Q: Which residue stands out at this site on the target, a DUF469 family protein from Pseudomonadota?

A: The middle glycine of three in a row on a strand, where the lack of side chains leaves the backbone open to a partner.

Q: Here is the target sequence: MAKQRSRRLRKKLYTGEFVVLGFEFSCTLAMESETEIDALVESFTAFIEDRNLLLGGGVNSTSFGGFVVAAGRYDSPSEDDRAAVQKWLSEQAKCSDVVVSELADINQSE

And here is the starting 79-residue minibinder: SNRFFQTRKEDFDDSPEIKNLFLEGVDTLEDLAANGTREEFREAIEEYKREAEELRPQMSEQAQYEFEMMFKFAEWLDQ

Folding the sequences together gives this model.
Amino acid sequence: MAKQRSRRLRKKLYTGEFVVLGFEFSCTLAMESETEIDALVESFTAFIEDRNLLLGGGVNSTSFGGFVVAAGRYDSPSEDDRAAVQKWLSEQAKCSDVVVSELADINQSE
Amino acid sequence: SNRFFQTRKEDFDDSPEIKNLFLEGVDTLEDLAANGTREEFREAIEEYKREAEELRPQMSEQAQYEFEMMFKFAEWLDQ
Repeated sequence: MAKQRSRRLRKKLYTGEFVVLGFEFSCTLAMESETEIDALVESFTAFIEDRNLLLGGGVNSTSFGGFVVAAGRYDSPSEDDRAAVQKWLSEQAKCSDVVVSELADINQSE
Repeated sequence: SNRFFQTRKEDFDDSPEIKNLFLEGVDTLEDLAANGTREEFREAIEEYKREAEELRPQMSEQAQYEFEMMFKFAEWLDQ
């Protein structure tokens, strides 16, 4: 049972009280060229956008990771979206050690 | 070093000034992640936050959201 006892010490100064759910992903890459990295990022970004999601992250020749949120402020990624990302990354010949996190509020992460 | 990337959805029907600021922000942050220093990257985040804050009263709710997410993505990378 995850209880958010009292945070009455800290009242927010920034955004409102809206929860924004998202999930993180990561994998190991064996990229051999900038061309391969460009192609991966371009195709993954297109895949994410086709699902009405937003994506941001980092990539180099050995690492690919970031996080995903819904395209709309009042929407959330689904478990189907998480499964689709897991599957998509796992199908890439040069991606290994694929990890997709559980949904969490990105404004409450440490 | 990592290369920053993000979606450029821009799925909001805001003024050209707001759209241009968003696209310039994404372009600048991606360029600095690849070609700049971490200090330059962090400074750009803060500069674009100030510019976005000045325009925030004129932004649609979707534009506000996409700007917020642009900064969250960049800060995630910077950590």

How do they meet?

A: The binder's strand pairs with that target strand at Gly57 and Val59, while its third helix lies across the neighboring sheet and loops. Every structure and binding outcome here is computed, and none is measured.

Q: Should the candidate with E66M and W76T be considered a downgrade from the start?

A: Yes, a predicted downgrade, so the start remains the reference, the best design so far. On the third helix, Trp76 covers target Gly57, Gly65, Gly66 and Phe67, whereas threonine reaches only Phe67. Binder Met66 settles against target Leu54. Losing the large ring probably outweighs that gain, though the replacements are not separated.

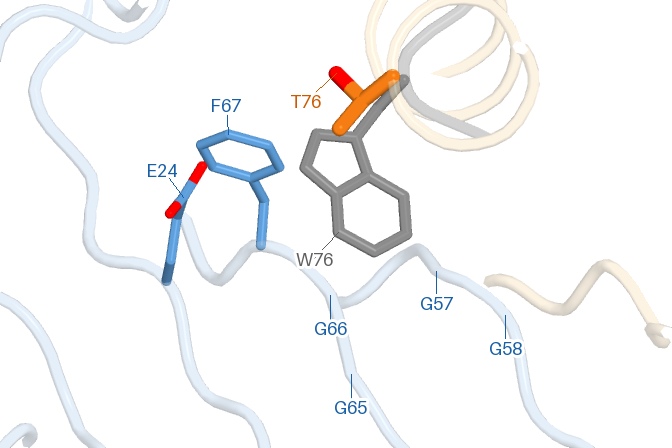
W76T near target Gly57, Gly65, Gly66 and Phe67, with the old side chain gray, the new one orange and target residues blue. Here and below, any dashes link polar atoms that lie close in one sampled model; the text counts only contacts that most of the models share.

Q: Say whether F5R raises binding.

A: It doesn't; predicted binding is flat, and the reference stands. On the binder's strand, Phe5 fills a patch including target Val41, Leu55, Val59 and Phe64. Arginine keeps the Val41 contact and the backbone pairing, and a new salt bridge to target Asp38 may offset the lost packing.

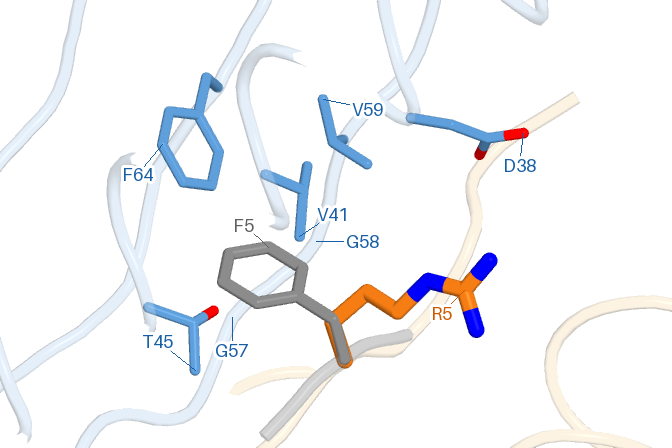
F5R beside target Asp38, Val41, Val59 and Phe64.

Q: Is the Y65K candidate predicted to bind more strongly?

A: No, it appears to bind far more weakly. Tyr65, on the third helix, rests against target Val20 and the loop from Ala71 to Arg73. Lysine still follows that loop and hydrogen-bonds to its backbone, but leaves Val20. A flexible, charged chain seems a poor substitute for the ring.

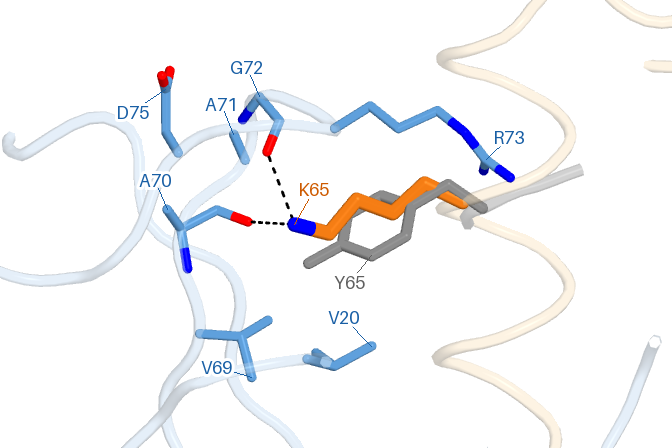
Y65K among target Val20, Ala70, Ala71, Gly72 and Arg73.

Q: Does F5L with Y65M improve binding, or is it a liability?

A: It's a large predicted liability. Binder Leu5 retains target Val41, Val59 and Phe64 but no longer lies against Leu55, Gly57 or Gly58. Binder Met65 keeps target Val20 and Arg73 but loses Ala71, Gly72 and the hydrogen bond to Ala70. Either missing ring could contribute.

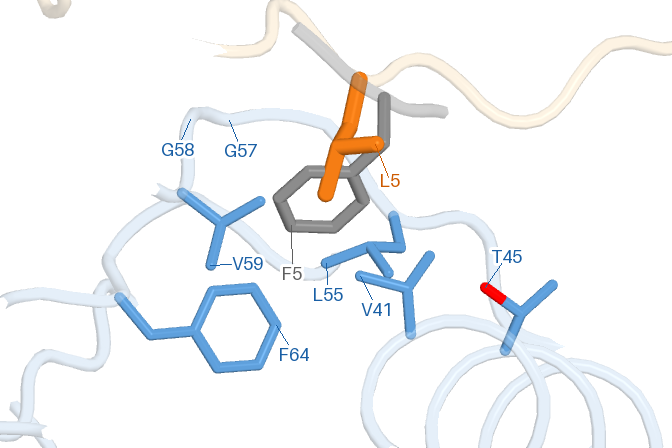
F5L with target Val41, Leu55, Val59 and Phe64.

Q: Would K72F count as a downgrade from the reference?

A: No, a predicted upgrade, and it becomes the reference. Lys72, on the third helix, hydrogen-bonds to target Asn107. Phenylalanine instead nestles against target Phe67 and Ile106, and burying those nonpolar surfaces is plausibly worth more than a polar link that competes with water.

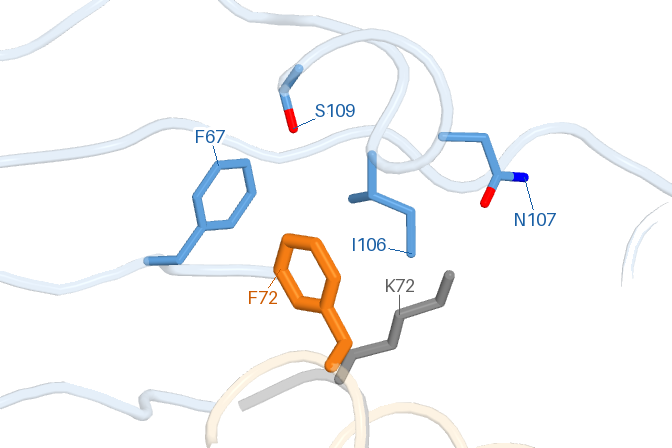
K72F near target Phe67, Ile106 and Asn107.

Q: Tell me whether F72Y raises binding.

A: It doesn't; it lowers predicted binding. Both rings touch target Phe67 and Ile106, so the contacts don't explain the drop. The added hydroxyl may be costly to bury there.

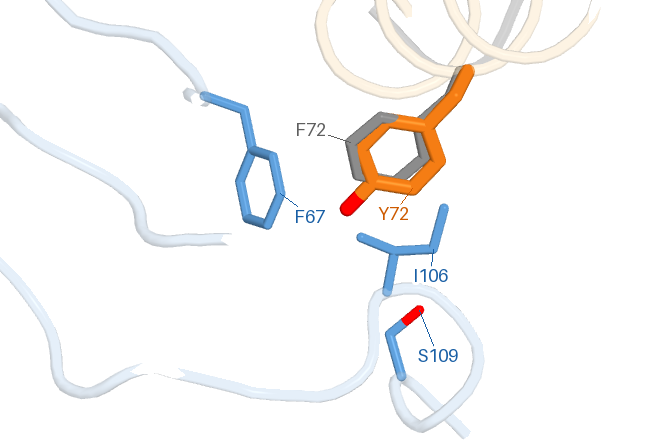
F72Y beside target Phe67, Ile106 and Ser109.

Q: Is T7S expected to bind the target more strongly?

A: No, it appears comparable, and Thr7 stays. In this binder loop, either residue hydrogen-bonds to the backbone of target Leu55 and touches Leu54. Serine gives up some packing but adds a hydrogen bond to target Glu49, which may even things out.

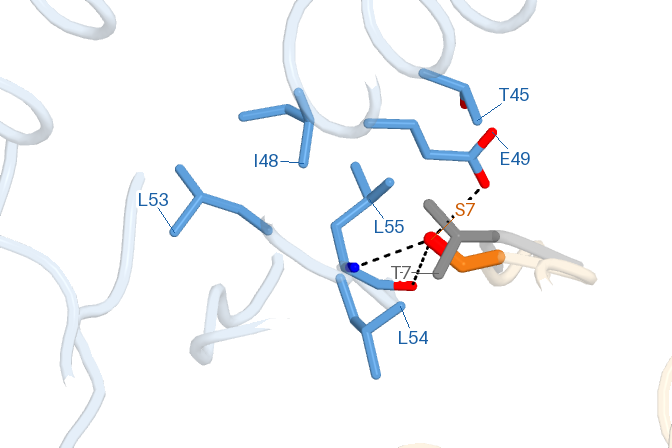
T7S with target Glu49, Leu54 and Leu55.

Q: Does S1M help binding, or is it a liability?

A: It's a predicted liability. Serine and methionine at the binder's tip both merely graze target Val59 and Asn60, so the contacts offer no explanation.

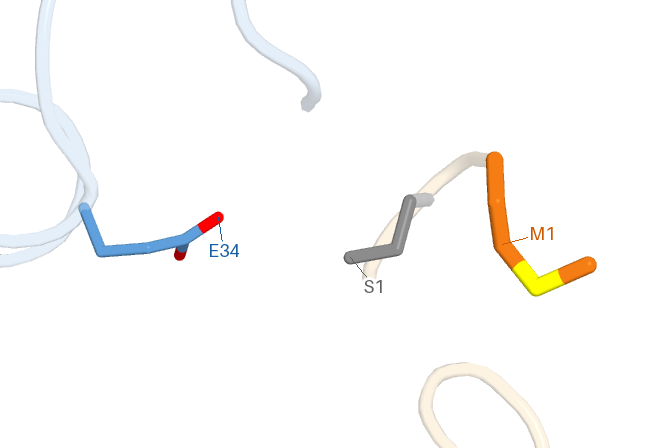
S1M with target Glu34.

Q: Should R50E be considered a downgrade?

A: No, essentially a lateral move in the predictions, and it is not kept. Neither side chain at this second-helix position has a lasting target contact, which probably explains why reversing the charge matters little.

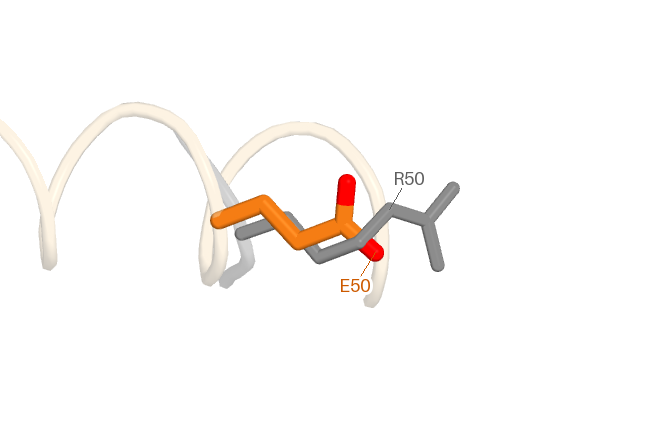
R50E, with no target residue near enough to draw.

Q: Say whether E46R together with F73V raises binding.

A: It doesn't; computed binding falls. On the third helix, Phe73 spans target Leu54, Leu55, Gly56 and Phe67, while valine meets only Gly56 and Gly57. Binder position 46, on the second helix, stays out of the interface. The lost ring is the likelier cause, but is not isolated.

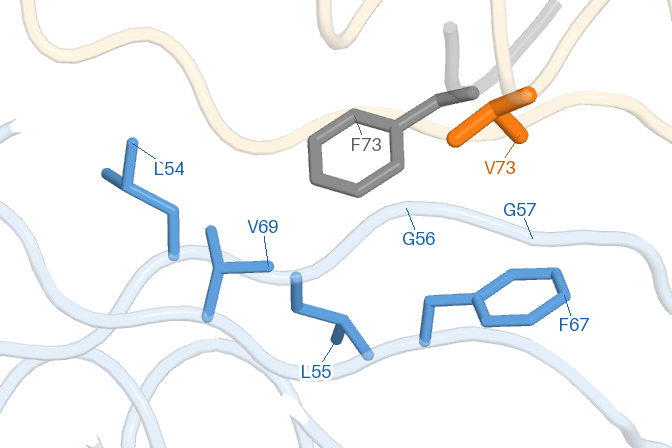
F73V among target Leu54, Gly56, Gly57 and Phe67.

Q: Is the candidate with K9T and E61Y predicted to bind more strongly?

A: No, it appears to bind more weakly. Binder loop residue Lys9 leans on target Leu54, and threonine loses that contact. On the third helix, Glu61 touches and hydrogen-bonds to target Tyr74, whereas tyrosine only brushes target Arg73. Either loss could matter.

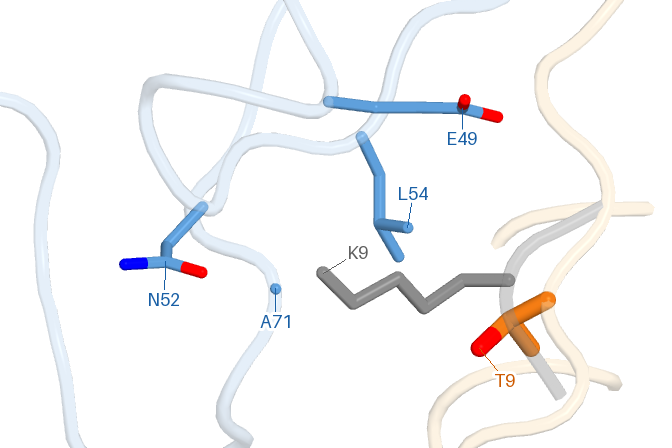
K9T near target Glu49, Asn52 and Leu54.

Q: Is F72R an improvement or a liability?

A: It's a predicted liability. Arginine hydrogen-bonds to target Asn107, as the original lysine does, and abandons Phe67 and Ile106. This supports the idea that the patch prefers a nonpolar partner.

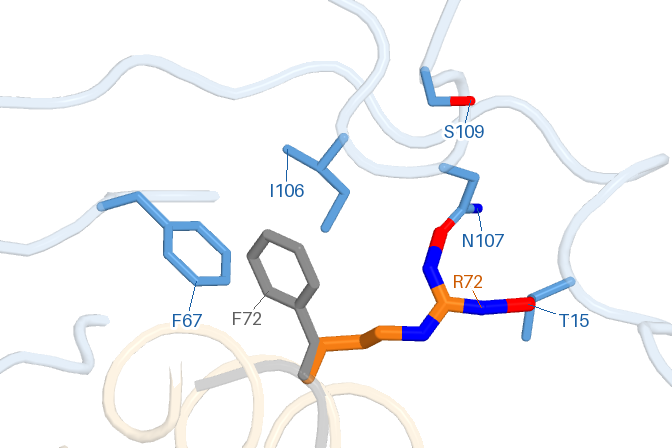
F72R with target Phe67, Ile106 and Asn107.

Q: Is E66R a downgrade from the reference?

A: No, a predicted upgrade, carried forward alongside K72F. Glu66, on the third helix, hardly reaches target Leu54, but arginine lies against it. Binder Tyr65 also gains Leu54, while binder Lys9 shifts from there to target Glu49. Arginine's long stem may help cover the leucine. Methionine reaches it too, but W76T obscures that replacement's effect.

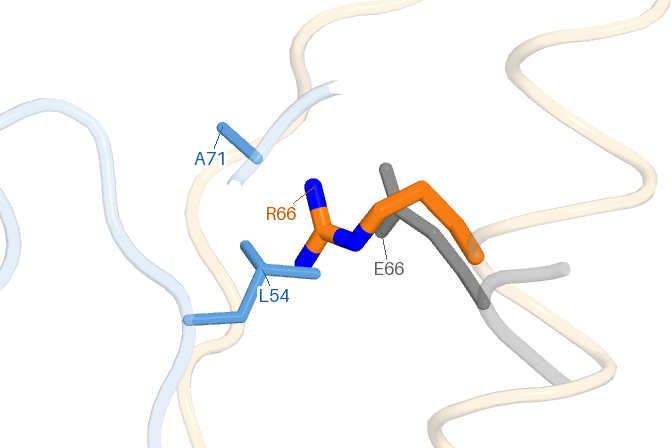
E66R beside target Leu54 and Ala71.

Q: Tell me whether F4Y with F73Y raises binding.

A: It doesn't; modelled binding drops. Binder strand position 4 only skims target Gly57 either way. Binder Tyr73 keeps target Leu55, Gly56 and Phe67 but loses Leu54, as does binder Met69. The hydroxyl at 73 may unsettle this cluster, although F4Y could contribute.

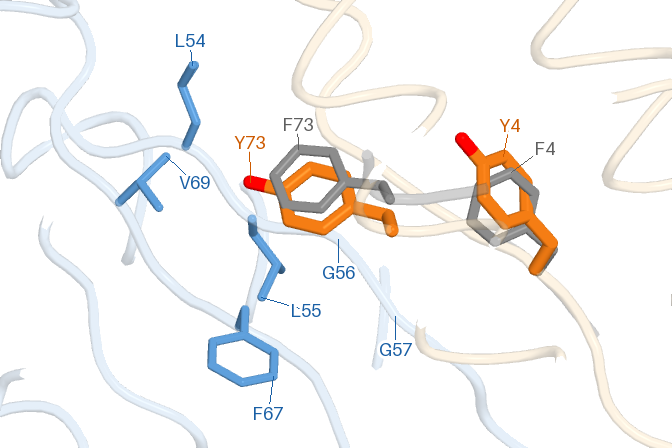
F73Y and F4Y near target Leu54, Gly56, Gly57 and Phe67.

Q: Is Y65N predicted to strengthen binding?

A: No, it appears to weaken it. Asparagine keeps target Arg73 and hydrogen-bonds to the backbone of Ala71 instead of Ala70, but loses Val20 and Leu54. It is probably too short to bridge the loop and those nonpolar side chains.

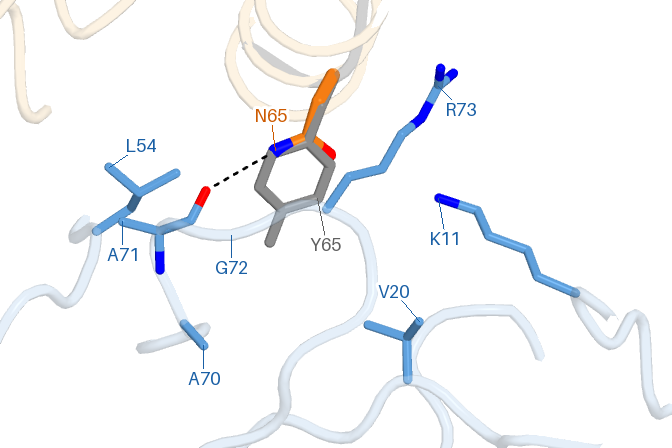
Y65N among target Val20, Leu54, Ala71 and Arg73.

Q: Do R3I and Y65D improve binding, or are they a liability?

A: They're a severe predicted liability. On the binder's strand, Ile3 preserves backbone pairing with target Val59 but forfeits arginine's salt bridge to Asp38. Binder Asp65 gains a salt bridge to target Arg73 while shedding tyrosine's other contacts, and nearby hydrogen bonds to target Tyr74 and Ala71 disappear. Both replacements may share the cost.

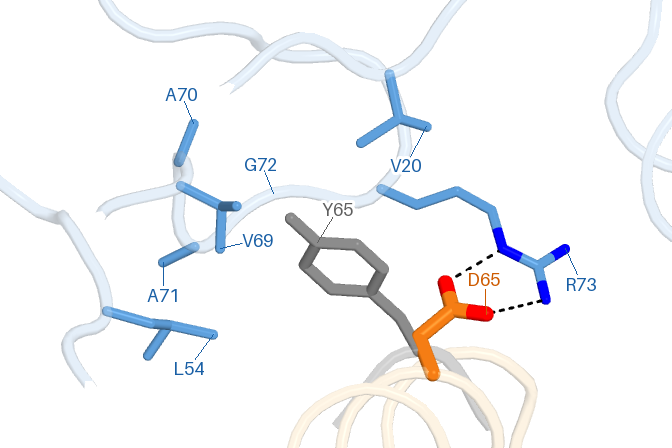
Y65D with target Val20, Leu54, Ala71 and Arg73.

Q: Should E10I with L77F be considered a downgrade?

A: No, a predicted upgrade, and both enter the reference. On the third helix, Leu77 scarcely meets target Gly57 and Gly58, whereas phenylalanine rests on Gly58. Binder loop position 10 has no persistent target contact either way. A ring covering bare backbone is a plausible explanation, but the gain belongs to the pair.

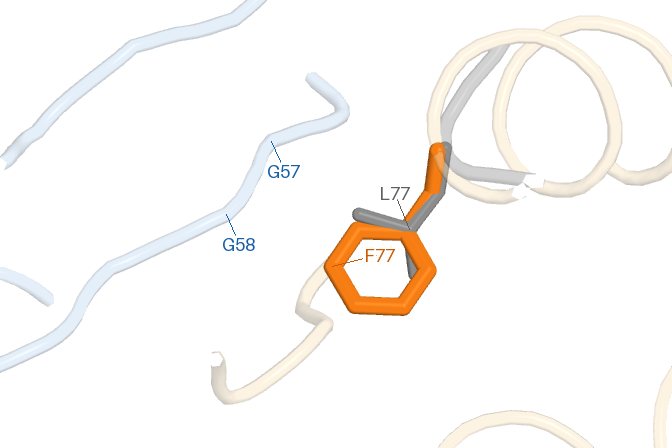
L77F beside target Gly57 and Gly58.

Q: Say whether Q64E raises binding.

A: It doesn't; predicted binding is flat, so Gln64 stays. This third-helix residue grazes target Arg73, and glutamate adds only a faint touch on target Lys11. A close approach of like charges, binder Arg56 and target Arg73, disappears without evident benefit.

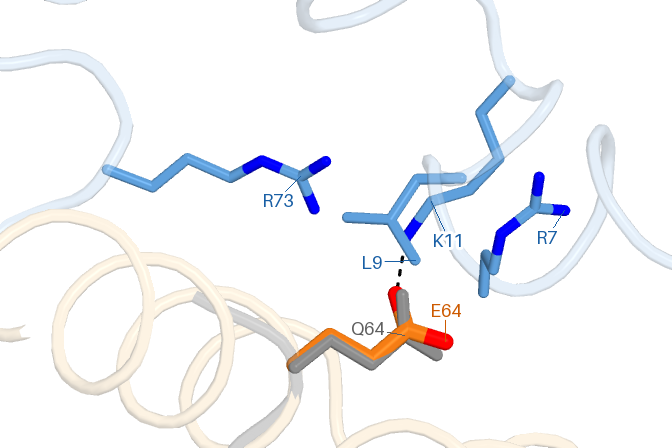
Q64E near target Lys11 and Arg73.

Q: Which candidate comes out best overall?

A: The one carrying K72F, E66R, E10I and L77F, which has a confidently modelled interface and is predicted to bind far better than the start.

Its sequence is: SNRFFQTRKIDFDDSPEIKNLFLEGVDTLEDLAANGTREEFREAIEEYKREAEELRPQMSEQAQYRFEMMFFFAEWFDQ

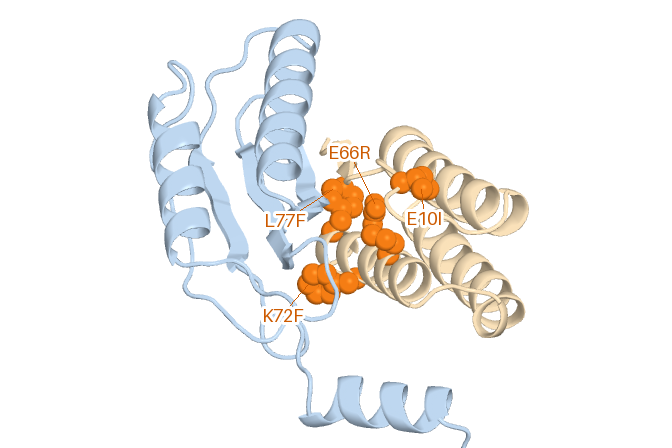
The whole final complex, with the target pale blue, the binder pale orange and the side chains that differ from the start as orange spheres.

Q: What does this target want from a binder?

A: The predictions favor backbone pairing from binder positions 3, 5 and 7 to target Val59, Gly57 and Leu55. Along that stretch, binder Arg3 reaches target Asp38, position 5 accepts phenylalanine or arginine, and position 7 accepts threonine or serine.

On the binder's third helix, they favor broad rings: Tyr65 between target Val20 and the Ala71 loop, Phe72 against target Phe67 and Ile106, and probably Phe73, Trp76 and Phe77 over the glycine-rich sheet, though those three are judged only through paired replacements. They also favor binder Arg66 on target Leu54, and keeping binder Lys9 and Glu61 together.

They disfavor trading those helix rings for small or charged side chains, even when a new hydrogen bond or salt bridge results, and adding a hydroxyl to the binder's ring at 72 or, less certainly, at 73.